Q: How does a nanobody grip a surface that mixes acidic side chains, exposed backbone and hydrophobic patches? That is the problem posed by this site on the Bacteroidota UPF0102 protein SAMN05216518_1239.

Target: MAEHNRIGNEGEDAAVDYLVRLGYDILHRNWRFGHYELDIVAYDPDDKKVAVIEVKTRSTIDFGNPEDAVTEGKIRRIVSATDAYINEYDVDEDVRFDVMSVVKSSDSGWKICHIKDAFFPPLWE

Starting nanobody: EVQLVESGGGLVQAGGSLRLSCAASGSNFRIISRRWYRQAPGKQRELVASISDRGVPIYVDSVKGRFTISRDNAENTLYLQMNSLKPEDTAVYYCWDRVKDGGIQEYWGQGTQVTVSS

Predicted complex (target, then binder):
Amino acid sequence: MAEHNRIGNEGEDAAVDYLVRLGYDILHRNWRFGHYELDIVAYDPDDKKVAVIEVKTRSTIDFGNPEDAVTEGKIRRIVSATDAYINEYDVDEDVRFDVMSVVKSSDSGWKICHIKDAFFPPLWE
Amino acid sequence: EVQLVESGGGLVQAGGSLRLSCAASGSNFRIISRRWYRQAPGKQRELVASISDRGVPIYVDSVKGRFTISRDNAENTLYLQMNSLKPEDTAVYYCWDRVKDGGIQEYWGQGTQVTVSS
């Protein structure tokens, strides 16, 4: 079992635990559509929205904003995968796209930053 | 309106097993999420396990590997299989549903007592 797969899985588990403590319903984890994957699909009961959440597990703290790590190409793939998800499960709730940054602390667990509405579909109309 | 009725609680010795059930009834509703909570005497109600309408189970650490949440969508019934029971599991167990019935509503059952003797 590869060490980096274990660290990534632990980071995603930490993100899920964080969301559950806030009252979210976890609808899917690691949902696949062709070559794309959605990390977490969850329902936010306070905003009444389905959140599609990209999870970024980091081993070190670097400069930059968590939103800066999601490229335009990745956004297009997530949006395409989300369209497929909406059709497959007949999602009629509003959808938003979030980023969660998860950094392993040396002694105290995980540091989590959850950015709601971190990006939007690339529509110029 | 949705009604939730729990059953299956009782007295069991440590190491034993119980299976809780929660039947949901009503009209024109869709269950989004189902959970089991428990409340021990003098303690706050705590989440035990949840399962989404897509079947993704979540467990708190204290019950992982011992409890299994599942649902029968045809019967609108939620289950909690509790194995390797410990005295610390003694509590009133409540089912909880988040439901879509024109809007989003949350419903509680009345609870079922689980007592685990040493």

A: It has to repay the cost of stripping water from polar groups while fitting the nonpolar ones. Every structure and outcome here is a computed prediction, with no laboratory measurement behind it. Numbering is sequential along each chain, without antibody conventions, and each round edits the best design so far, the parent.

Q: The binder's R98, in CDR3, forms a salt bridge with target D25 and rests against Y43 and P45. R98I: keep or toss, on predicted binding?

A: Toss; it worsens greatly. No reliable pose emerges, probably because isoleucine supplies neither the charge nor the reach of arginine.

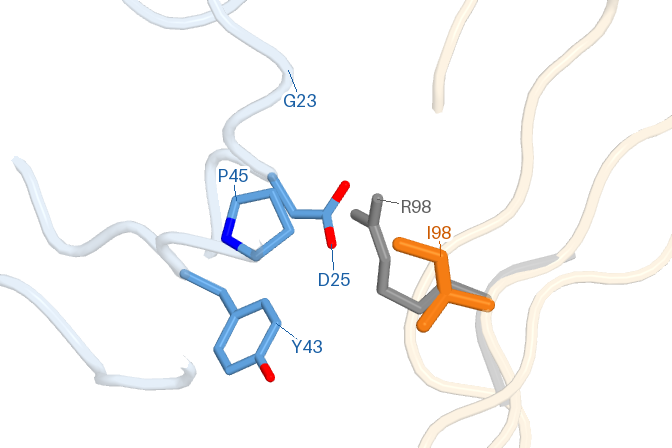
R98I overlaid on the parent's pose near target D25, Y43 and P45, with the old side chain gray, the new orange and target residues blue. Each close-up shows one of several predicted models, with close polar atoms joined by dashes; the text goes by what most predictions agree on, which may be fewer bonds.

Q: The binder's R35, in CDR1, also pairs with target D25 and hydrogen-bonds to the G23 backbone. Tell me whether R35W affects binding.

A: It seems to: predicted binding weakens, and the pose becomes uncertain. Tryptophan can donate a hydrogen bond but cannot balance the aspartate's charge.

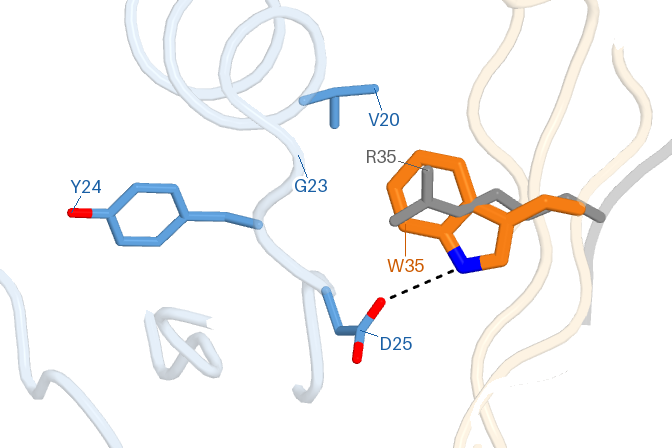
R35W beside target V20, G23, Y24 and D25.

Q: Rate R35Y, which replaces that same arginine.

A: Very harmful, most likely, with no dependable pose predicted. A neutral hydroxyl appears to be another poor substitute for a group that serves both carboxylate and backbone.

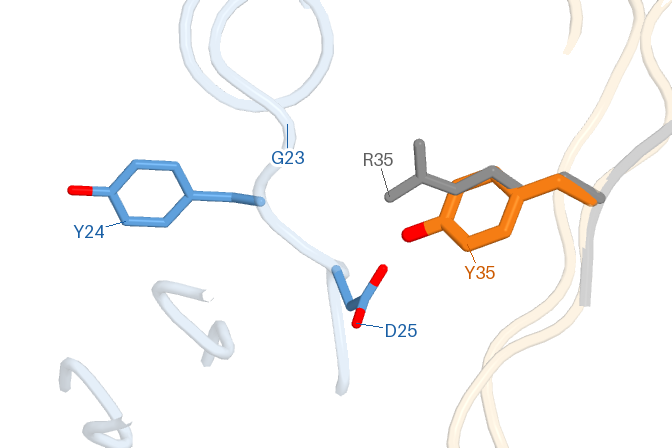
R35Y overlaid on the parent's pose near target G23, Y24 and D25.

Q: In CDR1, I32 grazes target D25 and S33 hydrogen-bonds to it, while R98 supplies its salt bridge. Would the binder bind better or worse after I32M/S33D/R98P?

A: Much worse, the prediction says, and no clear pose remains. Removing a positive charge and adding a negative one beside D25 plausibly causes repulsion, though the edits' shares cannot be separated.

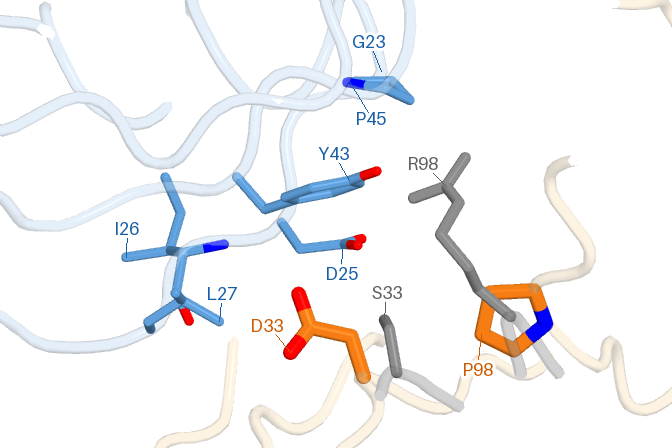
R98P and S33D overlaid on the parent's pose near target D25, Y43 and P45.

Q: R35 holds target D25, S52 in CDR2 bonds to the I26 backbone and touches L27, and I104 in CDR3 brushes Y43. After R35L/S52P/I104Y, does the binder bind more or less avidly?

A: Far less avidly, by prediction, with its placement unresolved. Losing R35 could be enough, and proline also removes the serine's hydrogen-bonding ability.

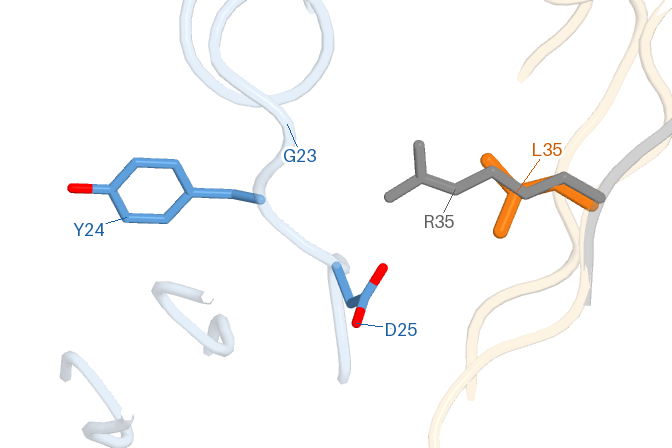
R35L overlaid on the parent's pose near target G23, Y24 and D25.

Q: In CDR2, R54 lies against target L27, H28 and Y89, D53 skims L27, and V56 skims I26 through H28. Is D53E/R54F/V56T predicted to strengthen or weaken binding?

A: Predicted to strengthen it, so this becomes the parent. F54 covers the same patch, T56 hydrogen-bonds to the L27 backbone, and E53 makes no lasting contact. S52 loses its bond to I26. A ring plausibly suits that largely nonpolar patch, and threonine adds a hydroxyl at valine's size, but this round cannot divide the credit.

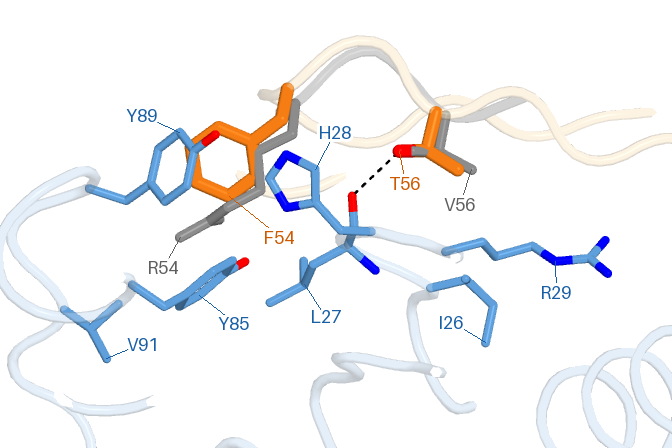
R54F and V56T with target L27, H28, Y85 and Y89.

Q: In this parent, the binder's I104 sits against target Y43. I104V: keep or toss?

A: Keep; predicted binding improves, and it is carried forward. The smaller valine only grazes Y43, so contacts do not explain the gain.

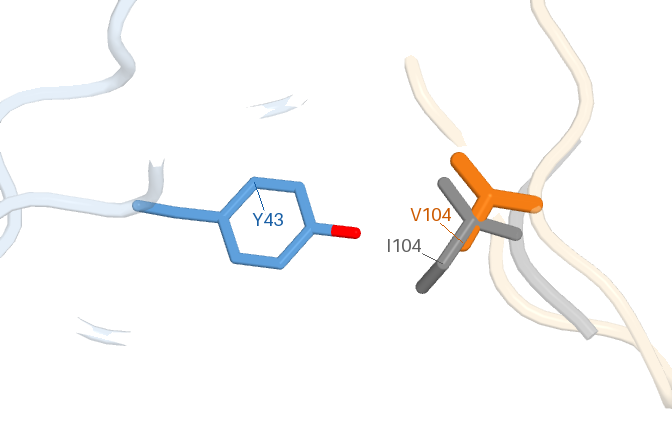
I104V beside target Y43.

Q: The binder's S52 now touches target L27 and bonds to its backbone. Tell me whether S52G affects binding.

A: It doesn't appear to in the prediction, so the parent stays. G52 just brushes I26, while the binder's I58 gains contact with target V20. The hydroxyl seems dispensable, or that new contact compensates.

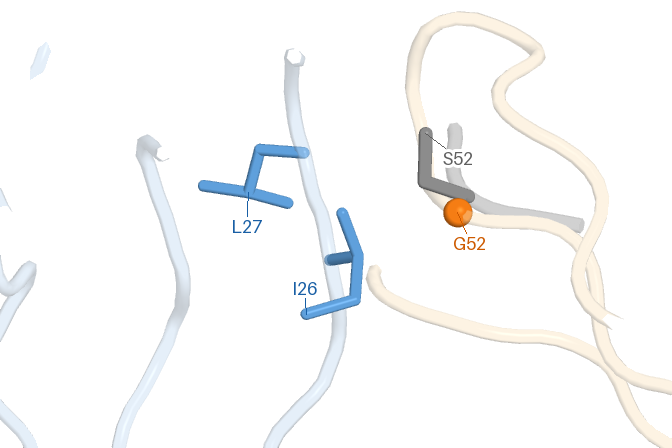
S52G beside target I26 and L27.

Q: R35 pairs with target D25, F54 covers L27, H28 and Y89, and I58 in CDR2 meets I26. Rate R35S/F54L/I58L.

A: Severely harmful, most likely; the prediction settles on no pose. Serine forfeits the salt bridge and leucine offers less surface than the ring, but neither effect is isolated.

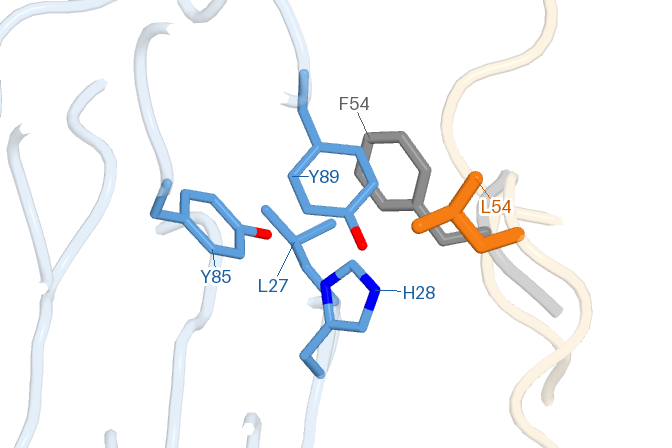
F54L overlaid on the parent's pose near target L27, H28, Y85 and Y89.

Q: With F54 and I58 on those same patches and R98 on target D25, would binding be better or worse after F54N/I58F/R98I?

A: Far worse, apparently, with no trustworthy pose predicted. R98I was damaging alone, so this says little about the other edits.

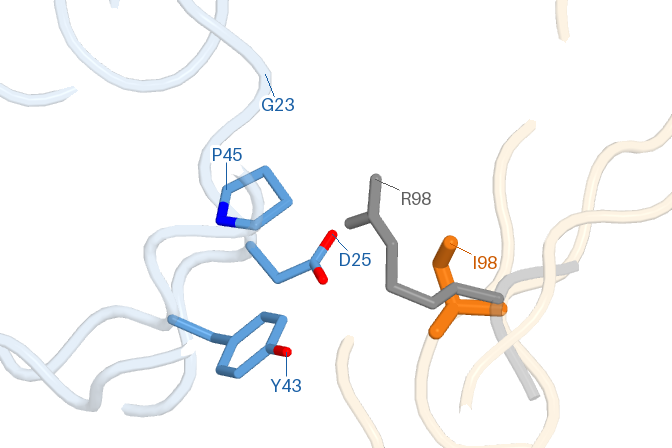
R98I overlaid on the parent's pose near target G23, D25, Y43 and P45.

Q: R35 holds target G23 and D25, and S52 holds L27. After R35Y/S52I, is binding more or less avid?

A: Much less avid, the prediction suggests, and the pose is doubtful. R35Y already did comparable harm alone; isoleucine evidently offers no rescue.

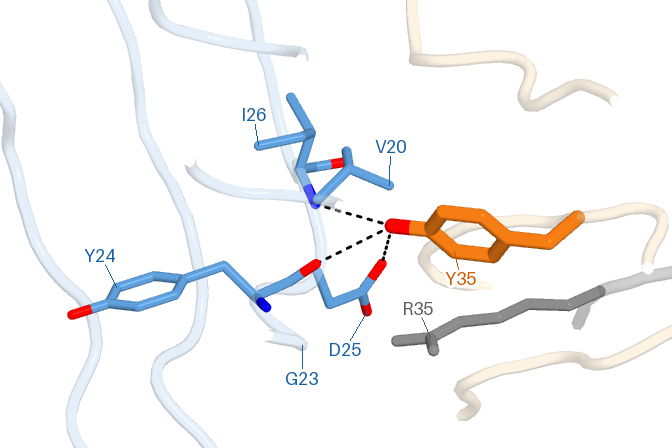
R35Y among target V20, G23, D25 and I26.

Q: The binder's V99, in CDR3, has no consistent target contact. Is V99I predicted to strengthen or weaken binding?

A: Neither; predicted binding stays about the same, and the parent stands. The added carbon finds nothing on the target to engage.

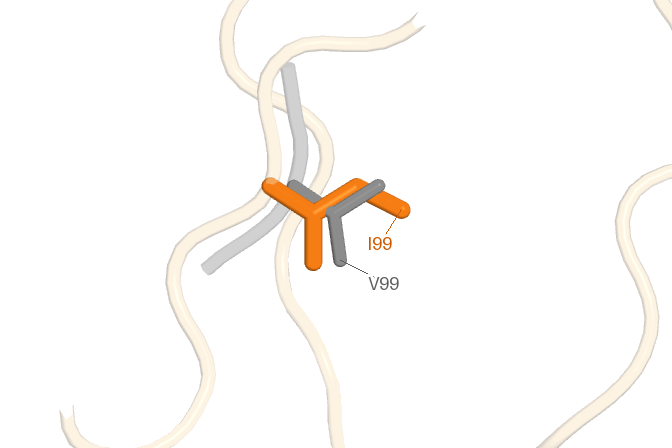
V99I, with no target residue near enough to draw.

Q: The binder's S33 hydrogen-bonds to target D25, and T56 to the L27 backbone. S33R/T56S: keep or toss?

A: Toss; predicted binding drops sharply, leaving no credible pose. Arginine complements D25 in charge but may crowd a spot already served by R35 and R98. T56S keeps a hydroxyl yet could share the blame.

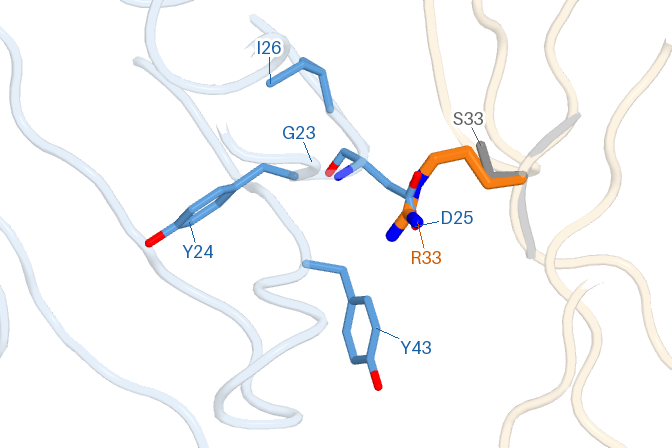
S33R overlaid on the parent's pose near target D25, I26 and Y43.

Q: S33 and R35 both engage target D25, and S52 engages L27. Tell me whether S33H/R35H/S52M affects binding.

A: It seems to: predicted binding weakens drastically, and no pose is convincing. Histidine is mostly neutral, bulkier than serine and shorter than arginine, so the network around D25 probably breaks. Methionine's part is unclear.

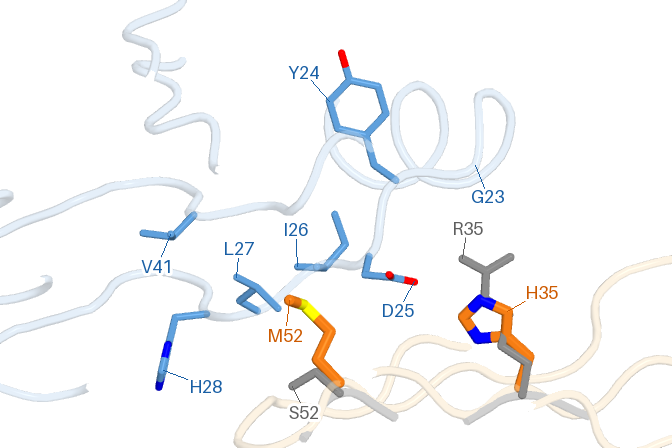
S52M and R35H overlaid on the parent's pose near target G23, D25, I26 and L27.

Q: The binder's Q105, in CDR3, makes no regular contact with the target. Rate Q105G.

A: Neutral, most likely, by prediction, so it is not adopted. Glycine makes none either, and there is apparently little to lose.

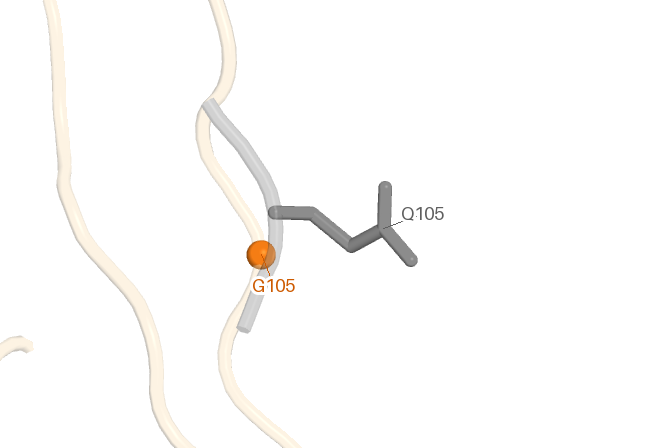
Q105G, with no target residue in drawing range.

Q: The binder's F54 lies on target L27, H28 and Y89. Would binding be better or worse after F54R?

A: Far worse, according to the prediction. Arginine keeps those contacts and adds a hydrogen bond to Y85, and S52 regains its bond to I26. Partly burying a charge probably costs more than those bonds repay. This lone reversal supports the ring's role in the earlier gain.

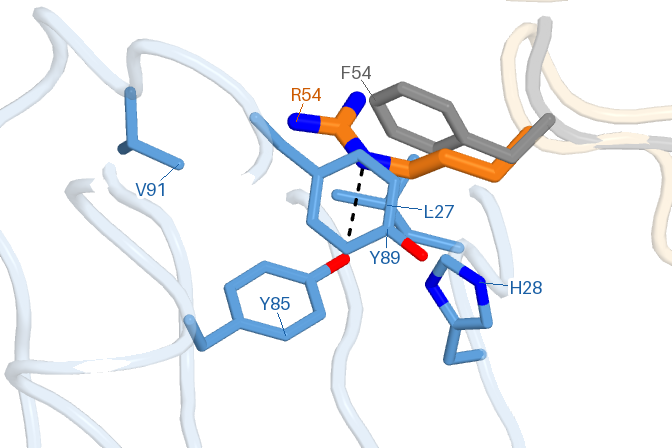
F54R with target L27, H28, Y85 and Y89.

Q: Beside that same F54, the binder's E53 has no stable target contact. After E53D/F54R, is binding more or less avid?

A: Less avid, it seems, though the predicted loss is milder than with F54R alone. R54 again bonds to Y85, and D53 grazes L27. Aspartate may partly accommodate the arginine, but the parent stays ahead.

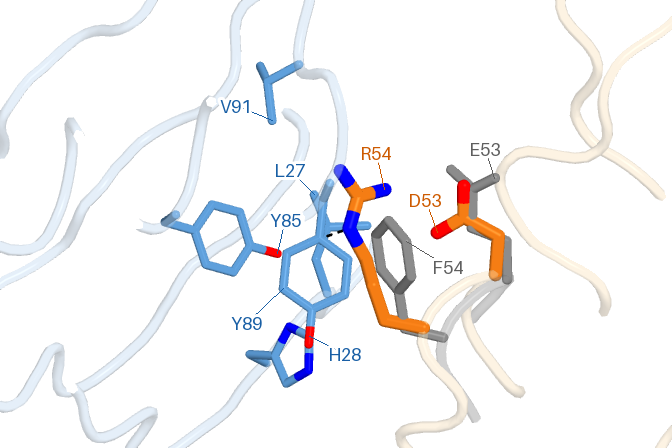
F54R and E53D near target L27, H28, Y85 and Y89.

Q: Neither F29 in CDR1 nor G103 in CDR3 steadily touches the target. Is F29S/G103D predicted to strengthen or weaken binding?

A: Predicted to strengthen it, and both edits are kept. Neither new residue makes steady contact, but I32 now settles against target D25 and T56 against H28. The loops may be subtly repositioned; which edit matters is unknown.

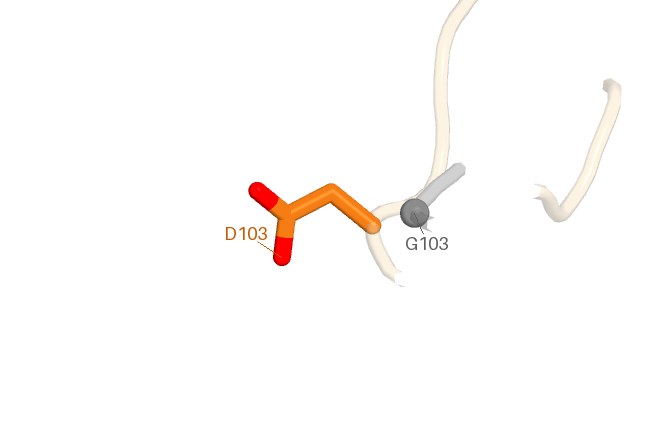
G103D, with no target residue close enough to show.

Q: Which design comes out best overall?

A: The one carrying F29S/D53E/R54F/V56T/G103D/I104V. Its modelled interface is confident, and its predicted binding is far better than the start's.

Final nanobody: EVQLVESGGGLVQAGGSLRLSCAASGSNSRIISRRWYRQAPGKQRELVASISEFGTPIYVDSVKGRFTISRDNAENTLYLQMNSLKPEDTAVYYCWDRVKDGDVQEYWGQGTQVTVSS

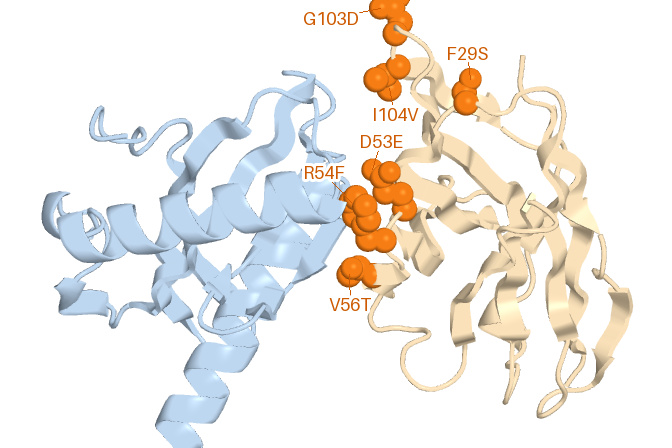
The final complex, with the target pale blue, the binder pale orange and side chains that differ from the start as orange spheres.

Q: What does this target want from a binder?

A: The predictions favor arginines at binder positions 35 and 98, converging on target D25 and the G23 backbone, with a small hydroxyl at 33 alongside. They favor phenylalanine at 54 over the L27, H28 and Y89 patch. T56 bonds to the L27 backbone, though its contribution is never isolated. Position 52 tolerates serine or glycine, and 104 prefers valine to isoleucine.

The binder's R30 and K100 pair with target D92 and E93, and its framework D61 sits near the like-charged target D17, but no round tests these.

The predictions argue against replacing either central arginine or returning arginine to 54. Bulk or charge at 33 also looks risky, though it appears only in combined edits.